# Mutating a nanobody against endoribonuclease YbeY

The target is YbeY from the Patescibacteria group, a member of an endoribonuclease family involved in bacterial ribosomal RNA maturation. The site spans several strands, an adjoining helix and nearby loops.

Target sequence: MINVLNSTKIKNPIANKKLQEIKDAILGKRYELSVVLVDNKTSKKLNIENRKKDKPANVLSFPLDEKAGEIFLDLETKKESEEFEMSYKKYLTFLFIHGCLHLKGYDHGAEMEKLEDKFIKKFFN

Starting nanobody: QLQLVESGGGLVQPGGSLRLSCEASGFTFSDYWEYWYRQAPGKQRELVAFIFDEDHILYADSVKGRFTISRDNAKNTVYLQMNSLRPEDTAIYYCAKRPPPSRRGLAYWGKGTPVTVSS

The target's strands present hydrophobic L5, V36, F62, L64 and F72 alongside acidic E32, D65 and E70, while its helix offers K45 and L46. Numbering runs sequentially along each chain, not by an antibody scheme.

Nothing here is measured in a lab: every structure and outcome is computed. All mutations are in the binder, and each mutant is built on and compared with the incumbent, the best design so far.

1. Q: Binder L58 in CDR2 rests on target S7 and V36, while R98 in CDR3 touches target L64 and hydrogen-bonds to the P63 backbone. Would L58F+R98L be a gain or a loss for predicted binding? A: A large loss. No reliable pose emerges, so there are no new contacts to read. Added bulk at 58 or the missing arginine could be responsible.

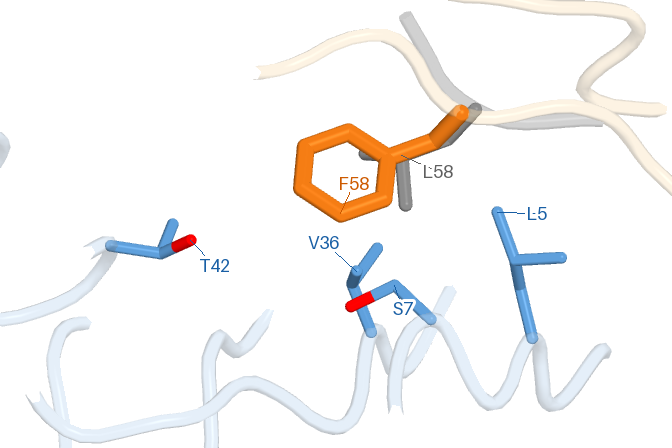
L58F near target L5, S7, V36 and T42, with the old side chain gray, the new one orange and target residues blue. Dashes in these pictures mark polar contacts in a single prediction; the description keeps to bonds found in a majority of the models.

2. Q: I need a binder at least as good as the incumbent. Does F50Y+L58T, which alters residues touching target F72, S7 and V36, clear that bar? A: No, it is predicted to fall far short, and cannot be placed with confidence. Both mutations add hydroxyls, which may be costly to bury against this largely nonpolar surface.

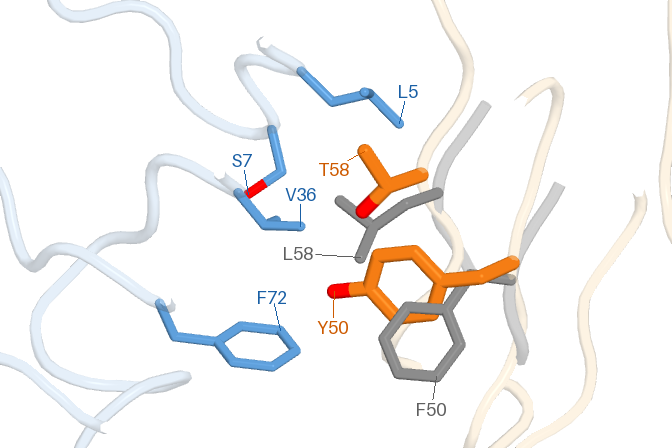
F50Y+L58T with target L5, S7, V36 and F72.

3. Q: Binder Y35 in CDR1 lies against target L64 and hydrogen-bonds to E70, and binder F50 meets target F72. What's the binding verdict on Y35W+F50P? A: Unfavorable: much weaker predicted binding, with no dependable pose. Proline may distort the binder's strand, or tryptophan may crowd the interface.

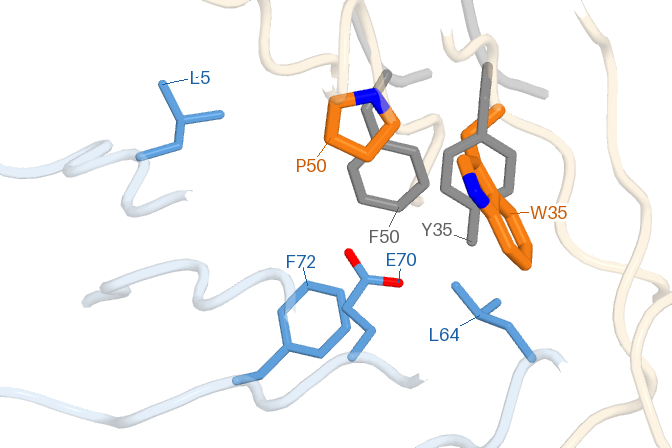
Y35W+F50P with target L5, L64, E70 and F72.

4. Q: Binder D55 in CDR2 has no steady partner, while L106 in CDR3 covers target P63, L64 and D65. Is predicted binding lower or higher after D55E+L106Y? A: Higher, and this mutant becomes the incumbent. E55 still lacks a partner, while Y106 lies along target L64, D65 and E66. Elsewhere, binder F50 reaches target V36, F52 reaches target F72, and R98 forms a salt bridge with target E70. The larger ring may help seat the binder, though neither mutation is tested alone.

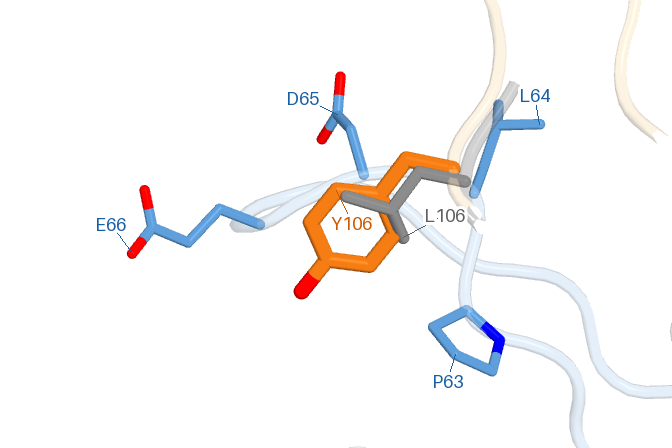
L106Y with target P63, L64, D65 and E66.

5. Q: Binder Y35 touches target L64 and E70, and A107 in CDR3 makes a backbone-to-backbone hydrogen bond with that same leucine. Is Y35H+A107L something I'd regret ordering? A: Probably; predicted binding gets worse. H35 keeps a hydrogen bond to target E70 but leaves L64, and L107 touches L64 without the backbone bond. A looser hold on this strand plausibly outweighs a new salt bridge from binder E55 to target K41.

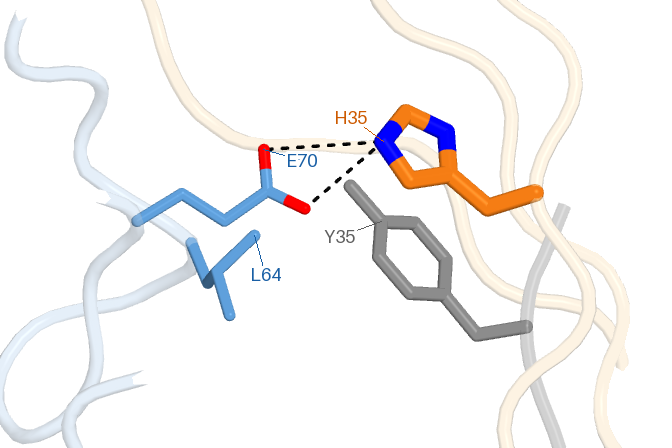
Y35H with target L64 and E70.

6. Q: Binder D53 in CDR2 forms a salt bridge with target K45, and L58 sits on target L5, S7 and V36. Would D53Y+L58D be a gain or a loss? A: A large predicted loss, leaving no trustworthy pose. The pair removes a charge partner and puts a carboxylate at a mostly hydrophobic patch, either of which could hurt.

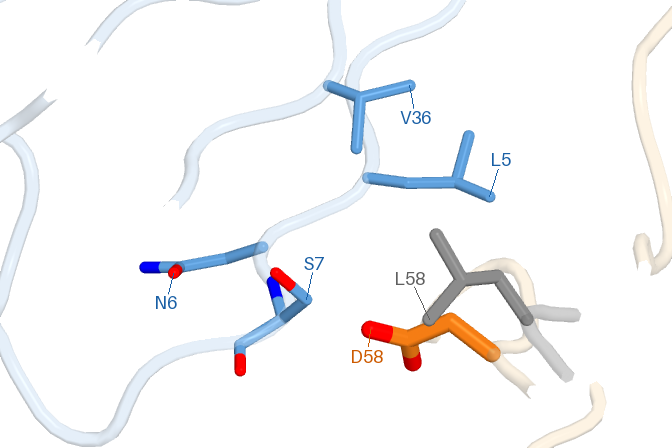
L58D with target L5, N6, S7 and V36.

7. Q: Binder Y35 hydrogen-bonds to target E70, and both it and A107 touch target L64. Does Y35K+A107K at least match the incumbent? A: No, its predicted binding falls far short, and its placement is uncertain. Lysines might seem suited to the nearby acids, but their charges may be poorly tolerated beside target L64.

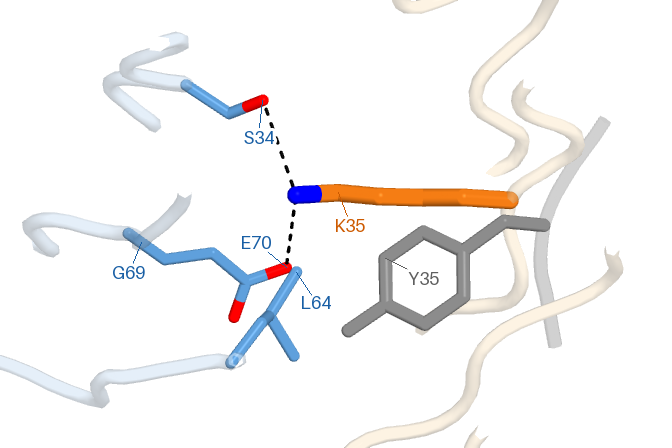
Y35K with target S34, L64, G69 and E70.

8. Q: Binder L58 contacts target L5, S7 and V36, while R103 in CDR3 has no lasting contact. What's the verdict on L58I+R103E? A: Indifferent: no real change in predicted binding, so the incumbent stays. I58 covers the same patch and E103 finds no partner. Isoleucine seems to preserve the size and nonpolar character that suit this spot.

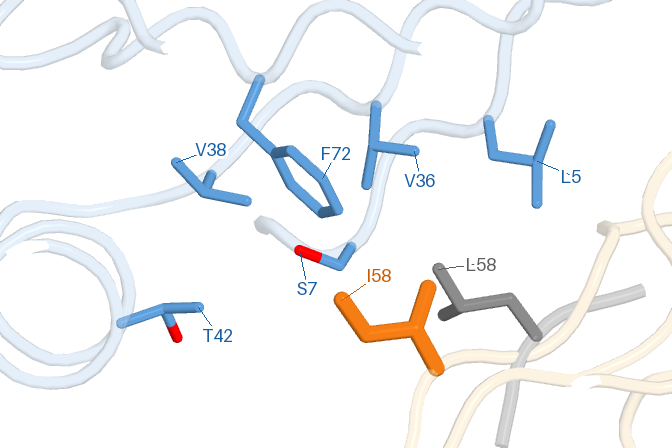
L58I with target L5, S7, V36, V38, T42 and F72.

9. Q: Binder L58 occupies that same patch, and S102 in CDR3 makes a backbone hydrogen bond to target N50. Is predicted binding lower or higher after L58H+S102G? A: Much lower, with no convincing pose. A polar ring may fit poorly against target L5 and V36, and glycine may loosen the binder's loop.

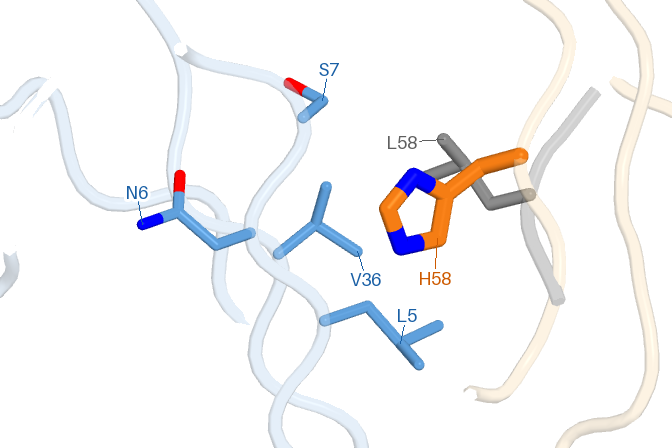
L58H with target L5, N6, S7 and V36.

10. Q: Binder H56 in CDR2 hydrogen-bonds to target T42, and L58 touches target L5, S7 and V36. Would I regret ordering H56V+L58I? A: No, it improves predicted binding and becomes the incumbent. V56 touches T42 without the hydrogen bond, and I58 keeps leucine's partners. Binder F52, A60 and K64 gain contacts with target K45, L5 and N6 respectively, while some others lapse. Since L58I also appears in a neutral mutant, H56V is the likelier contributor, but it is not isolated.

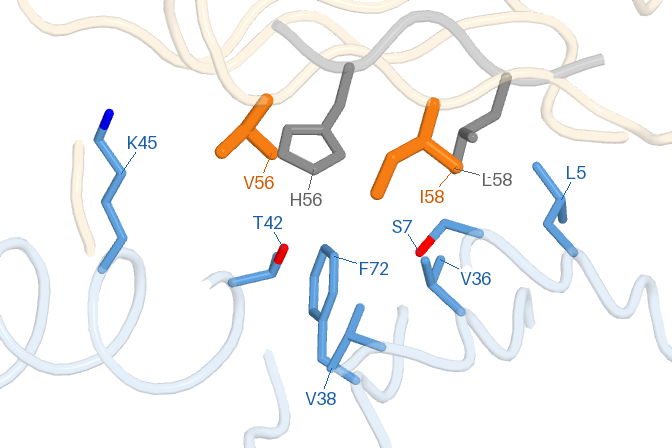
H56V+L58I with target residues including L5, S7, V36, T42 and K45.

11. Q: In CDR2, F50 leans on target L46 and F72, and F52 on target K45 and L46. Would F50L+F52R be a gain or a loss? A: A predicted loss. L50 retains only target F72, and R52 trades its packing for a salt bridge with target E49. Neither now covers L46, and the ion pair probably does not repay that lost hydrophobic contact.

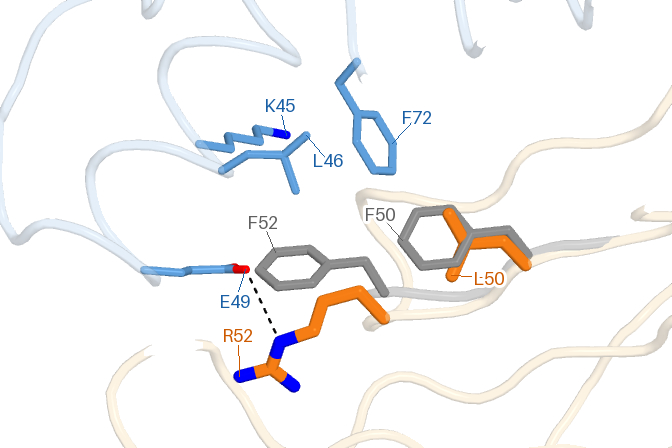
F50L+F52R with target K45, L46, E49 and F72.

12. Q: Binder Y35 touches target L64 and hydrogen-bonds to E70, while P101 in CDR3 rests on target F62. If the incumbent sets the bar, does Y35E+P101N clear it? A: Yes, it surpasses it in prediction and takes over. N101 touches target E49, and E35 sits near the like-charged target E70, which by itself cannot explain a gain. However, binder Y37 now hydrogen-bonds to target S34 and E70, and R98 forms a salt bridge with E70. Replacing tyrosine may free that glutamate for other partners, although P101N could also contribute.

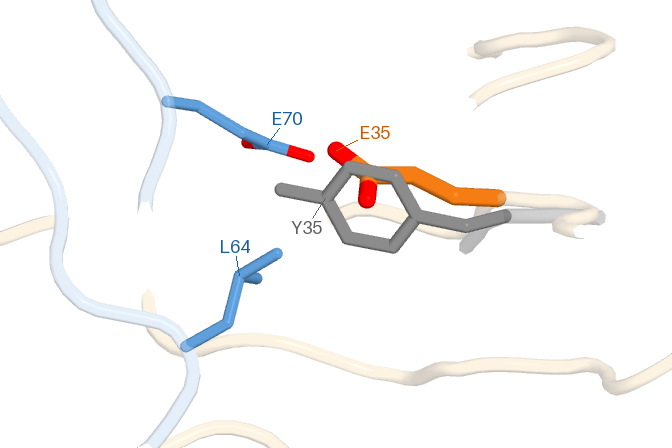
Y35E with target L64 and E70.

13. Q: Binder E35 lies near target E70, and Y106 spans target P63 through E66. What's the verdict on E35Y+Y106N? A: Unfavorable: weaker predicted binding. Y35 recovers its contacts with target L64 and E70, but the bonds that binder Y37 and R98 have just gained disappear. N106 reaches only target L64 and D65. Competition for E70 and reduced coverage by the small, polar asparagine are both plausible causes.

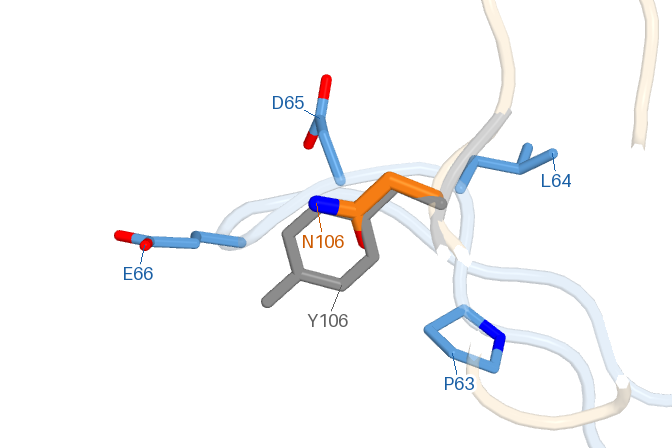
Y106N with target P63, L64, D65 and E66.

14. Q: Binder W33 in CDR1 contacts target L46, I48, F62 and F72, while R98 lies on target F62 and L64 and pairs with E70. Is predicted binding lower or higher after W33I+R98F? A: Neither; it is essentially the same, and the incumbent stays. I33 keeps target L46 and F62, and F98 keeps F62 and L64. New contacts from binder P100 to target F62 and from W109 to the target L64 backbone may offset the lost packing and salt bridge.

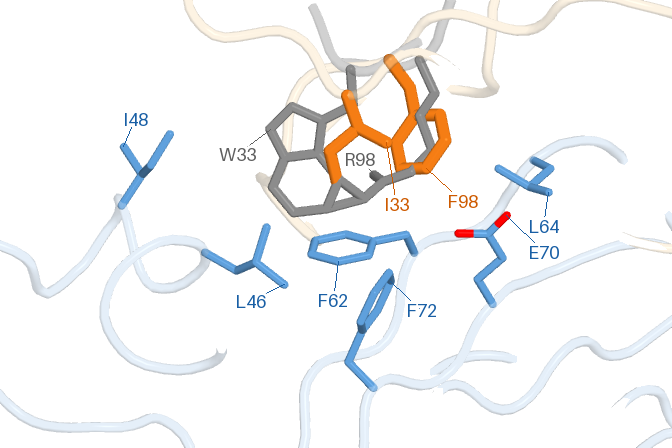
W33I+R98F with target L46, I48, F62, L64, E70 and F72.

15. Q: Binder E55 now forms a salt bridge with target K45, and Y106 spans target P63 through E66. Is E55D+Y106L an order I'd regret? A: Not really; predicted binding is unchanged, so the incumbent remains. D55 keeps the salt bridge, and L106 gives up only target E66. This undoes mutant 4 at no clear cost, suggesting that its benefit depends on the surrounding sequence.

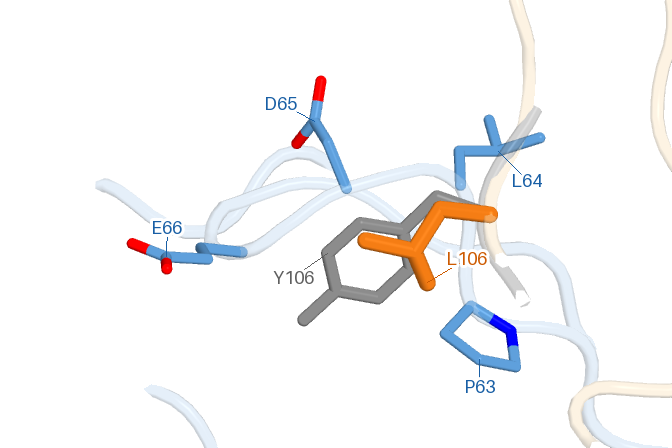
Y106L with target P63, L64, D65 and E66.

16. Q: Binder E35 faces target E70, and E55 pairs with target K45. Would E35K+E55Q be a gain or a loss? A: A large predicted loss, even though K35 forms a salt bridge with target E70 and Q55 hydrogen-bonds to target K45. Binder Y37 and Q44 lose hydrogen bonds to target S34 and M1, and R45 stops packing against target E32. Lysine may shift the framework unfavorably, and losing the charge at 55 may add to the cost.

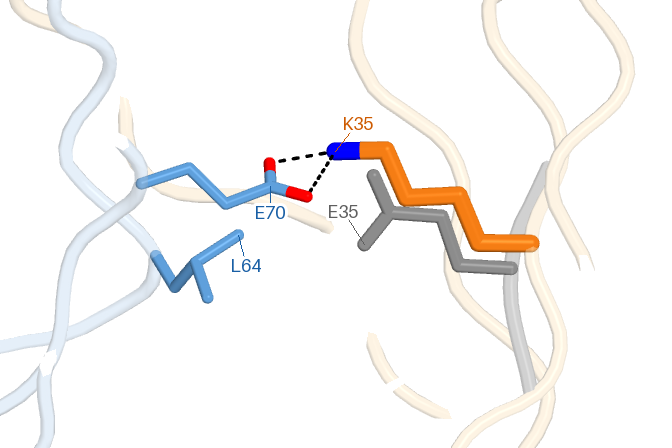
E35K with target L64 and E70.

The best design overall is mutant 12, which carries Y35E+D55E+H56V+L58I+P101N+L106Y. Its predicted binding is far better than the starting nanobody's, and its modelled interface is moderately confident.

Final sequence: QLQLVESGGGLVQPGGSLRLSCEASGFTFSDYWEEWYRQAPGKQRELVAFIFDEEVIIYADSVKGRFTISRDNAKNTVYLQMNSLRPEDTAIYYCAKRPPNSRRGYAYWGKGTPVTVSS

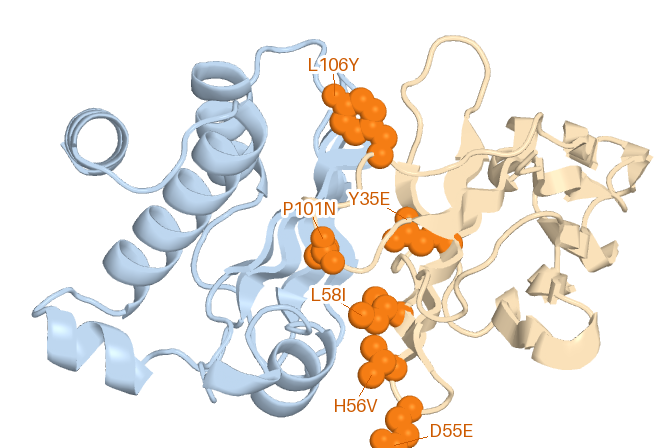
The whole final complex, with the target pale blue, the binder pale orange and side chains that differ from the start as orange spheres.

The predictions favor a hydrophobic center with polar partners around it. Binder position 58 suits leucine or isoleucine against target L5 and V36, and phenylalanines at 50 and 52 cover the region of target L46 and F72. Valine at 56 fits beside the target's helix, where acids at binder 53 and 55 pair with target K45. Around target F62, binder W33 with R98 and I33 with F98 do about equally well.

Along the strand bearing target L64, the predictions favor tyrosine or leucine at binder 106 and alanine at 107, with its backbone hydrogen bond intact. Glutamate at 35, introduced together with N101, accompanies hydrogen bonds from framework Y37 to target S34 and E70. Framework Q44 also holds target M1, and R45 pairs with target E32 and D65.

The changes to avoid are inferred from paired mutations: polar or aromatic residues at binder 58, lysine at 35, larger side chains at 107, and replacement of the CDR2 phenylalanines. On this target, a new salt bridge is no assurance of better predicted binding when the packing and hydrogen bonds around it are lost.